# A minibinder against a bacterial methyltransferase type 11 domain-containing protein

Target sequence: MELCRETLLPLGIHFKECQDPAKIPYPDESFDLIINRHGDFDAPELYRLLKSGGVFITEQVGGDNDRDLVEQVLPGTPKPFPHLNLKEQRKAFEDAGFQILRAEEAYRPIVFYDVGAFVWFAHVIEWEFPGFSVEKCMGNLLEMQNNLERDGKIEGTIHRYLIVAGKL

Starting binder sequence: MSFLILIPSEDSPEDLSVAVFFRGGSGKQIFIYFRVRAKNIRLILLDDDPDDLDDEFLEVAAEEIRKRLSNVTVRLDRRSV

Predicted complex (target, then binder):
């Protein structure tokens, strides 16, 4: 929020918090374009909000994100967002009435050269590492350190997908 | 935390109603509505979690703006935070 104020307010751009992506306080067919990066959304509400000929563009974190790291330090932890993938989300937009104009899915490595950097990472994205702490995960973190010394790196997987959906 | 920012310069008689959704520092969804009436637009992605699809995402956004506004120049910029 503070960064938004420092960046946007001097430019005359106003913003507000949204508590429920399924209840956006704007009339039907208010927008030509809706753009979303890593934010929550509700496909039926997006359809309502868009004008005919309007487009929704999103890039999202997929449900397989960091799963190899999570299994390494918190084995057996269920996926928090198992349905966040291109296949299931594409269908959700189609079911809401959209035409899919573009669909992309990507997996890439994320690399750490230091267990401390990983620990910081796991605290920042706590929803992917539920109950993570150095104390609780010490044994697994020591093993991660051993693997780092053996392999030269700690490697995980980034999962992303992109959808462009049109209201025709 | 990521921000997609549209910075307009120079007024235009044409406009575009755009909403931008992103996740704030508290994990809450932040929503920006604005009317874009500009001949020059900078799309700025402020992000502490870079993404392989960011370039494509920004280019698609720029393409959709160019389709809907005459004689607009759209410049893309990415910054880490």
């Amino acid at each position: 929020m503070e960064l938004c104020r420092e960046t946007l307010l001097p430019l005359g751009i106003h913003f507000k918090e949204c508590q429920d992506p399924a209840k956006i306080p704007y009339p039907d067919e208010s927008f030509d374009l809706i753009i979303n990066r890593h934010g929550d959304f509700d496909a039926p509400e997006l359809y309502r909000l868009l004008k005919s000929g309007g487009v929704f563009i999103t890039e999202q974190v997929g449900g397989d994100n960091d799963r190899d790291l999570v299994e390494q330090v918190l084995p057996g932890t269920p996926k928090p967002f198992p349905h966040l993938n291109l296949k299931e989300q594409r269908k959700a937009f189609e079911d809401a009435g959209f035409q899919i104009l573009r669909a992309e899915e990507a997996y890439r490595p994320i690399v750490f050269y230091d267990v401390g950097a990983f620990v910081w990472f796991a605290h920042v994205i706590e929803w992917e590492f539920p109950g993570f702490s150095v104390e609780k995960c010490m044994g697994n973190l020591l093993e991660m350190q051993n693997n780092l010394e053996r392999d030269g790196k700690i490697e995980g997987t980034i999962h992303r997908y992109l959808i462009v959906a049109g209201k025709l | 935390m990521s921000f997609l920012i549209l910075i307009p310069s120079e007024d235009s008689p044409e406009d575009l109603s755009v909403a931008v959704f992103f996740r704030g520092g508290s994990g809450k969804q932040i929503f920006i509505y604005f009317r874009v009436r500009a001949k020059n637009i900078r799309l700025i992605l402020l992000d502490d979690d870079p993404d392989d699809l960011d370039d494509e995402f920004l280019e698609v956004a720029a393409e959709e703006i160019r389709k809907r506004l005459s004689n607009v120049t759209v410049r893309l910029d990415r910054r880490s935070v």

The site on this methyltransferase domain protein had two parts. In one, the binder's second and third strands paired with the target backbone at Asp32 to Arg37 and Lys16 to Cys18. In the other, a binder loop and helix lay across the target's sheet around Ile57, Glu59 and Arg160. All structures and outcomes here were computed, and none was checked by experiment.

## The paired strands and their flanks

Trial 1 combined Ala19 to Pro with Asp52 to Glu, and predicted affinity weakened. The binder's Ala19, in the second strand, had made backbone hydrogen bonds with target Leu33 and Ile35. These vanished and the binder shifted, plausibly because proline lacks an amide hydrogen. In the loop, Glu52 also lost the aspartate's salt bridge to target Arg108.

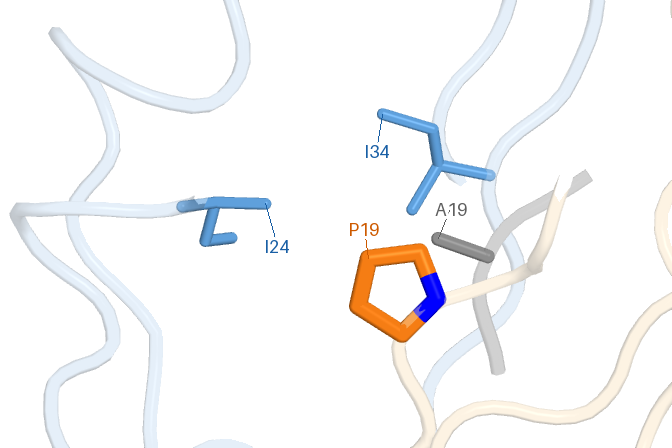
Ala19 to Pro near target Ile24 and Ile34, with the old binder laid onto the new pose (old side chain gray, new orange, target residues blue). In every panel, a dashed line is a polar contact in that particular model; the text counts only contacts that most of the models share.

The trial 2 variant, Met1 to Phe with Gln29 to Met, was modelled as equivalent to the running best. Neither residue at the binder's first position touched the target steadily. In the third strand, Met29 kept the backbone pairing with target Cys18 and traded a hydrogen bond to target Asp40 for packing, apparently an even exchange.

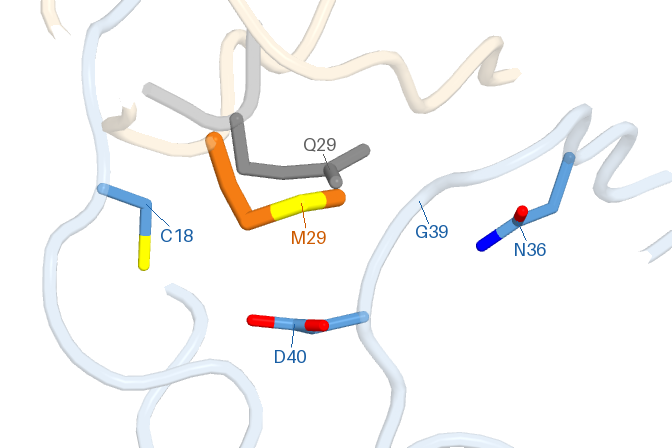
Gln29 to Met beside target Cys18, Gly39 and Asp40.

For trial 3, Leu4 to Arg with Arg68 to Trp, the predicted verdict was a severely impaired binder. The binder's Leu4 had rested against target Ile35, and its Arg68 had hydrogen-bonded to the backbone of target Gly53. A charge beside a nonpolar patch could be costly, but the variant could not be placed reliably, so the cause stayed open.

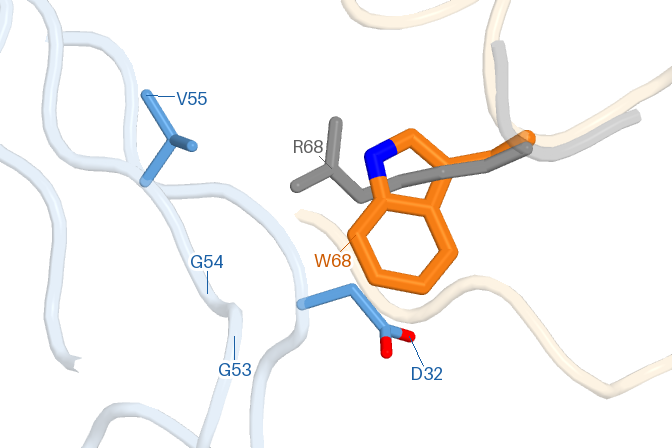
Arg68 to Trp near target Asp32, Gly53 and Val55.

With Ile32 to Leu and Glu56 to Leu in trial 4, predicted binding was on par with the running best. The binder's Leu32 touched target Leu8 and Phe15, as isoleucine had. On the helix, Leu56 gave up a salt bridge to target Arg102 but packed against it and removed a negative charge beside target Glu104. These effects may have cancelled.

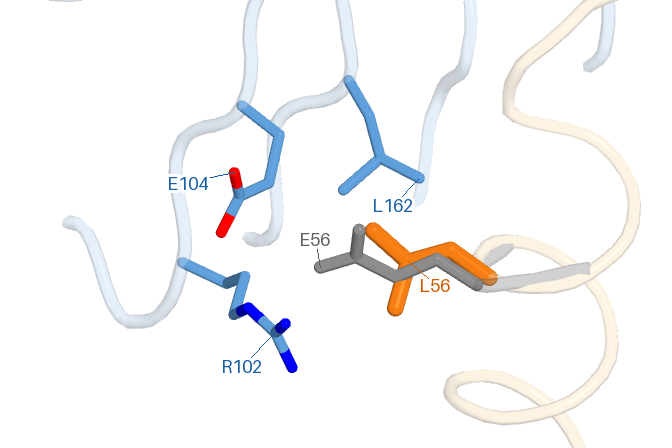
Glu56 to Leu among target Arg102, Glu104 and Leu162.

Trial 5 tested Arg23 to Lys with Leu53 to Met, and the computed effect was neutral. The binder's Lys23 preserved the salt bridge to target Asp40, though not the hydrogen bond to the target's His38 backbone. Met53, in the loop, still lay against target Glu59, Arg160 and Tyr161. Keeping the charge at one position and a flexible nonpolar chain at the other seemed sufficient.

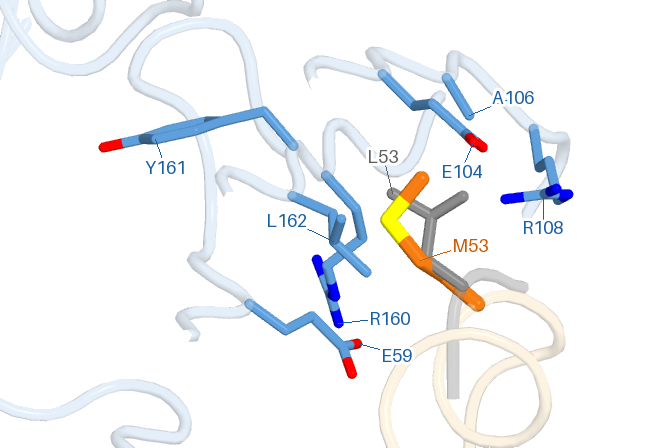
Leu53 to Met near target Glu59, Arg160 and Tyr161.

Ile30 to Val and Glu63 to Tyr, in trial 6, left predicted affinity about as it was. The binder's residue 30 only grazed the target before and after, and residue 63 lost a marginal contact with target Arg102, so little was probably at stake.

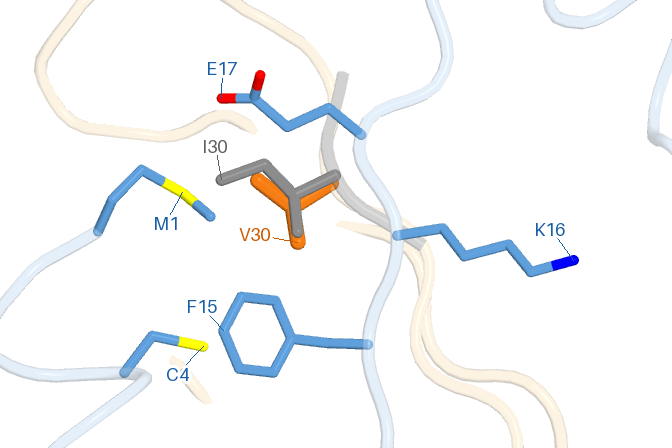
Ile30 to Val near target Met1, Phe15 and Lys16.

The trial 7 variant, Gln29 to Asn with Ile32 to Tyr, was modelled as an improved binder. The shorter amide of binder Asn29 kept the bonds to the target's Cys18 and Asp40 backbone and added another hydrogen bond to Asp40. The binder's Tyr32 left target Leu8 for Ile13 while staying against Phe15. Either change could explain the gain, and both were carried forward in the new running best.

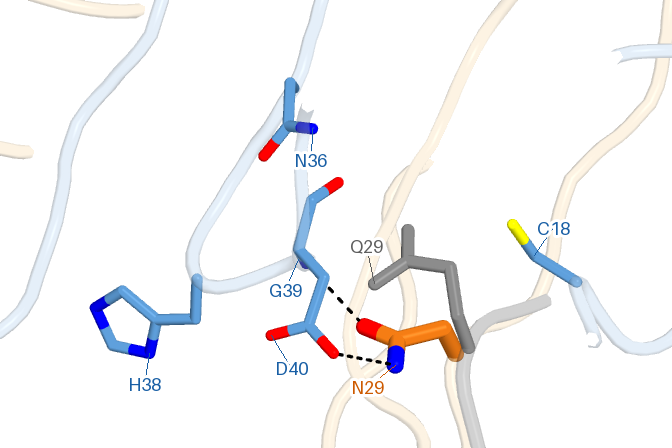
Gln29 to Asn beside target Cys18, Gly39 and Asp40.

## The helix, the loop and neighboring strands

For trial 8, Leu45 to Ile with Val60 to Ala, the predicted verdict was an impaired binder. Residue 45, in the binder's fourth strand, still touched target Arg37. On the helix, Val60 had covered target Ile57, Arg102 and Val164, whereas alanine reached only Ile57, and binder Glu56 lost its salt bridge. The smaller side chain probably left this patch underfilled.

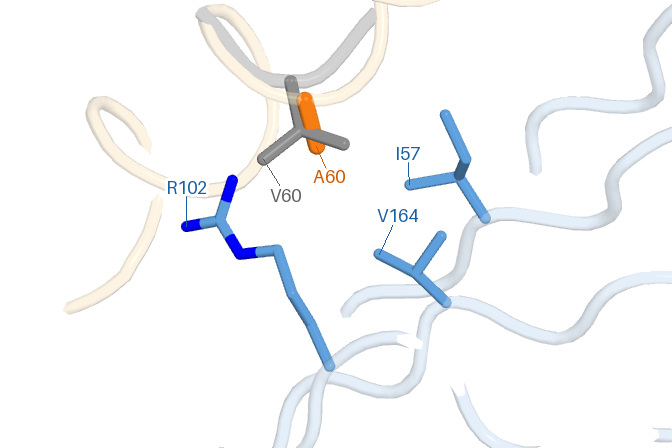
Val60 to Ala over target Ile57, Arg102 and Val164.

With Leu53 to Glu and Phe57 to Ser in trial 9, predicted binding was far weaker than that of the running best. The binder's Phe57 ring had spanned target Ile35 to Arg37 and Ile57 to Glu59, a surface that serine hardly reached. Binder Glu53 lost all steady contact, perhaps repelled by target Glu59. Both mutations removed nonpolar packing, and their costs could not be separated.

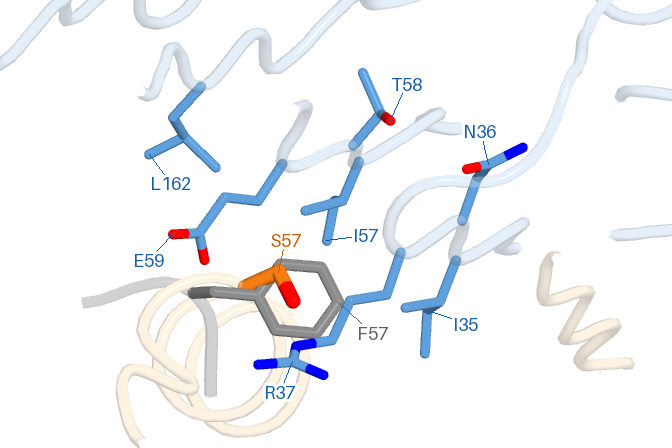
Phe57 to Ser facing target Arg37, Ile57 and Glu59.

Trial 10 tested Leu4 to Pro with Leu53 to Phe, and the computed effect was unfavorable. The binder's Phe53 kept leucine's partners and added target Glu104 and Leu162, so lost packing there was not the explanation. Its ring may have fitted awkwardly, or Pro4 may have disturbed the binder's first strand, whose Ser2 lost a hydrogen bond to target Arg37.

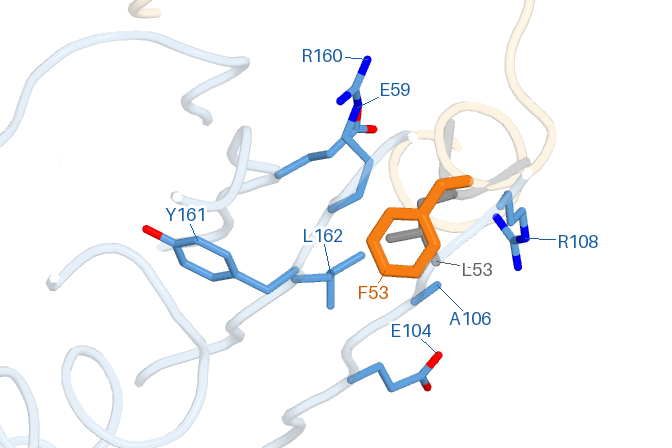
Leu53 to Phe near target Glu59, Glu104, Arg160 and Leu162.

Ile7 to Arg and Glu64 to Met, in trial 11, sharply weakened predicted affinity. The binder's Arg7 still touched target Leu11, and Met64 on the helix still touched target Leu33, Val55 and Ile57. Elsewhere, binder Arg23 lost its hold on target His38, but the contacts did not explain so large a drop.

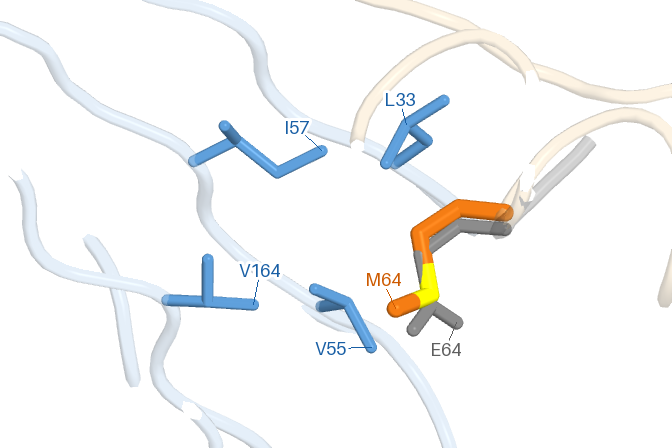
Glu64 to Met over target Leu33, Val55 and Ile57.

The trial 12 variant, Leu16 to Phe with Asn29 to Lys, was modelled as a badly compromised binder. The binder's Lys29 formed a salt bridge with target Asp40 but lost the backbone pairing with Cys18, which glutamine, methionine and asparagine had all kept. Binder Phe16 lost leucine's contact with target Asp32, and the pose moved. The salt bridge apparently could not offset these losses.

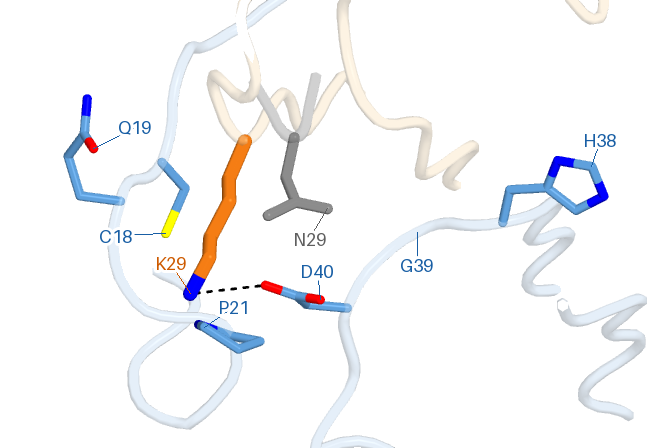
Asn29 to Lys near target Cys18 and Asp40.

For trial 13, Pro50 to Asp with Asp51 to Tyr, the predicted verdict was an impaired binder. In the binder's loop, residue 50 lost its backbone hydrogen bond to target Arg108, and residue 51 exchanged a salt bridge with target Arg160 for packing on Ile158. Losing these polar links, and perhaps proline's rigidity, probably loosened the loop.

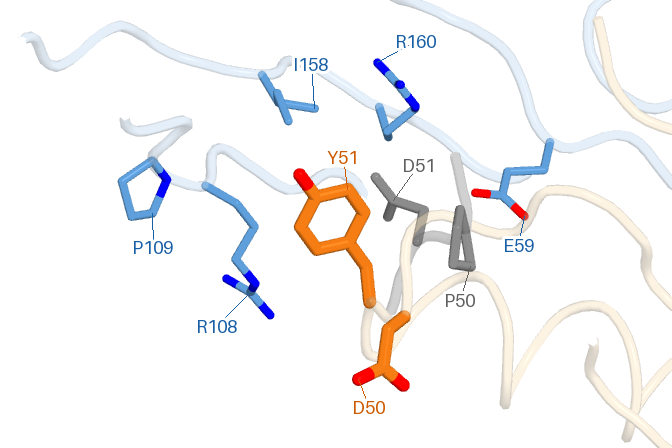
Pro50 to Asp and Asp51 to Tyr near target Arg108, Ile158 and Arg160.

With Phe22 to Gln and Glu56 to Asp in trial 14, predicted binding fell far below that of the running best. The binder's Gln22 lost the ring's packing against target Phe15. Binder Asp56 kept the salt bridge to target Arg102 but no longer reached Leu162. Since leucine had reached it and been tolerated, length may matter more than charge at 56, though the lost ring could equally explain the drop.

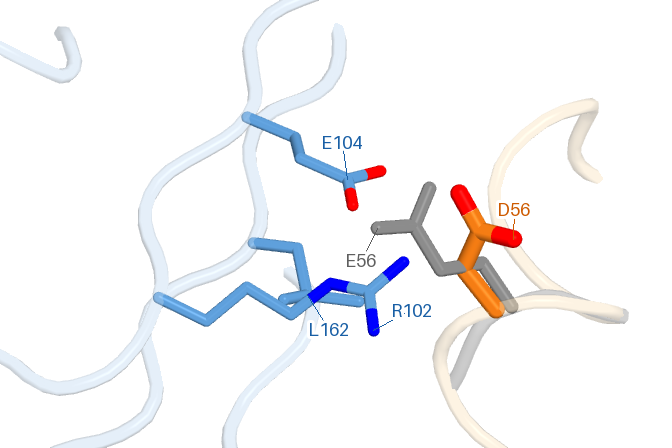
Glu56 to Asp among target Arg102, Glu104 and Leu162.

Trial 15 tested Leu45 to Met with Phe57 to Tyr, and the computed effect was strongly unfavorable. The binder's Tyr57 lost contact with target Asn36, Ile57 and Thr58, suggesting that this surface had no room for a hydroxyl. Binder Met45 only brushed target Arg37, and binder Asp47 lost its salt bridge to that arginine, so either mutation may have contributed.

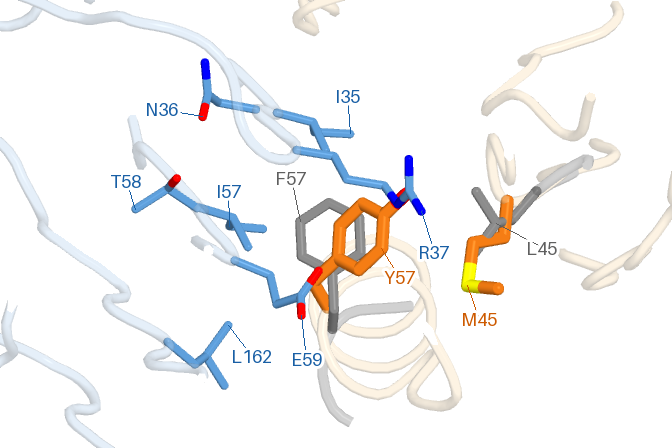
Leu45 to Met and Phe57 to Tyr around target Arg37, Ile57 and Glu59.

## Side chains across the sheet and helix

Tyr33 to Phe and Leu46 to Arg, in trial 16, left predicted affinity essentially unchanged. The binder's Phe33 stayed against target Tyr26 and Phe31 and added Ile24, so the hydroxyl appeared dispensable. Binder residue 46 loosened its contact with target Leu3 at no evident cost.

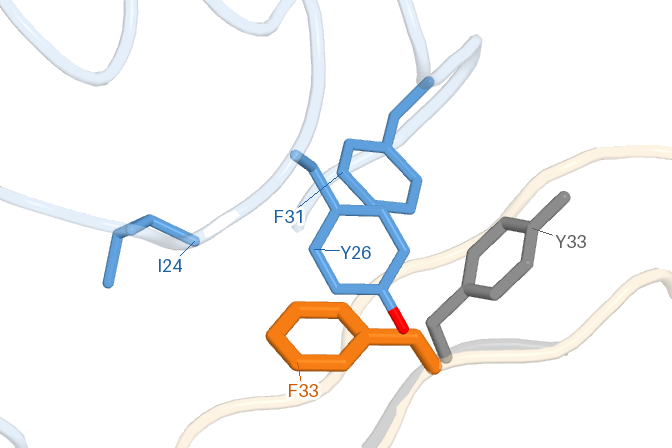
Tyr33 to Phe against target Ile24, Tyr26 and Phe31.

The trial 17 variant, Phe21 to Met with Phe31 to Ala, was modelled as an improved binder and became the running best. The binder's Met21 kept its backbone bonds to target Ile35 and Arg37 and its packing on Ile34 and Asn36. Binder Ala31 kept its backbone pairing with target Lys16 while shedding side-chain contacts, and binder Tyr33 now reached target Ile24 in place of residue 21. Removing neighboring rings may have eased crowding, though neither mutation was tested alone.

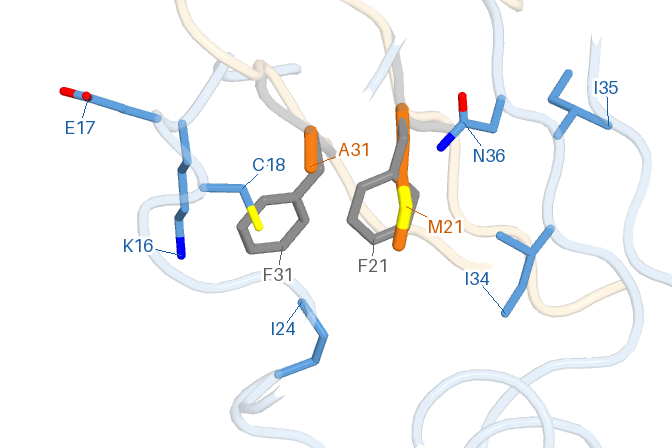
Phe21 to Met and Phe31 to Ala near target Lys16, Ile24, Ile34 and Asn36.

For trial 18, Leu16 to Phe with Phe57 to Gly, the predicted verdict was a severely impaired binder. The binder's Phe16 touched target Leu33 as well as Asp32, but Gly57 surrendered nearly all the ring's packing, and the pose shifted. Glycine probably left a cavity and weakened the helix, although Phe16 had also accompanied the shift in trial 12.

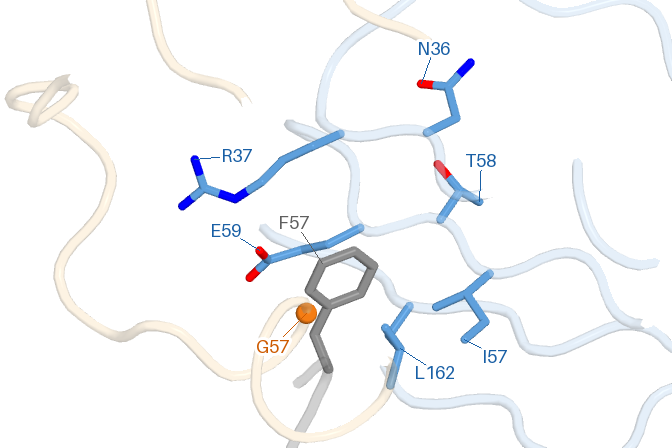
Phe57 to Gly facing target Arg37, Ile57 and Glu59.

## The whole interface

The best design came from trial 17 and carried Phe21 to Met, Gln29 to Asn, Phe31 to Ala and Ile32 to Tyr. It was predicted to bind far better than the starting design, with a confidently modelled interface.

Final binder sequence: MSFLILIPSEDSPEDLSVAVMFRGGSGKNIAYYFRVRAKNIRLILLDDDPDDLDDEFLEVAAEEIRKRLSNVTVRLDRRSV

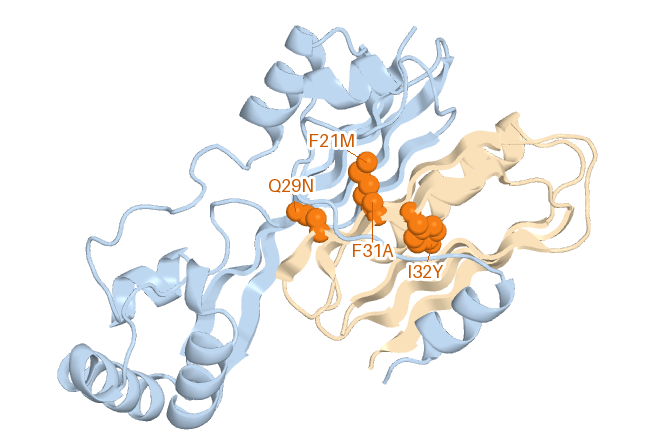
The final complex, with the target pale blue, the binder pale orange and the side chains that differ from the start as orange spheres.

The predictions favor a binder that preserves backbone pairing through its residues 17, 19, 21, 23, 29 and 31. Along these strands they favor methionine at 21 with alanine at 31, asparagine at 29 with tyrosine at 32, aromatic rings at 22 and 33, and a positive charge at 23 facing target Asp40.

Over the target's sheet, they favor binder Phe57, valine at 60, and leucine or methionine at 53, with aspartates at 47, 51, 52 and 54 meeting target Arg37, Arg108 and Arg160. They argue against proline in the strands, phenylalanine at binder position 16, lysine at 29, and shrinking Phe57 or giving it a hydroxyl. Because the mutations came in pairs, each preference remains an inference.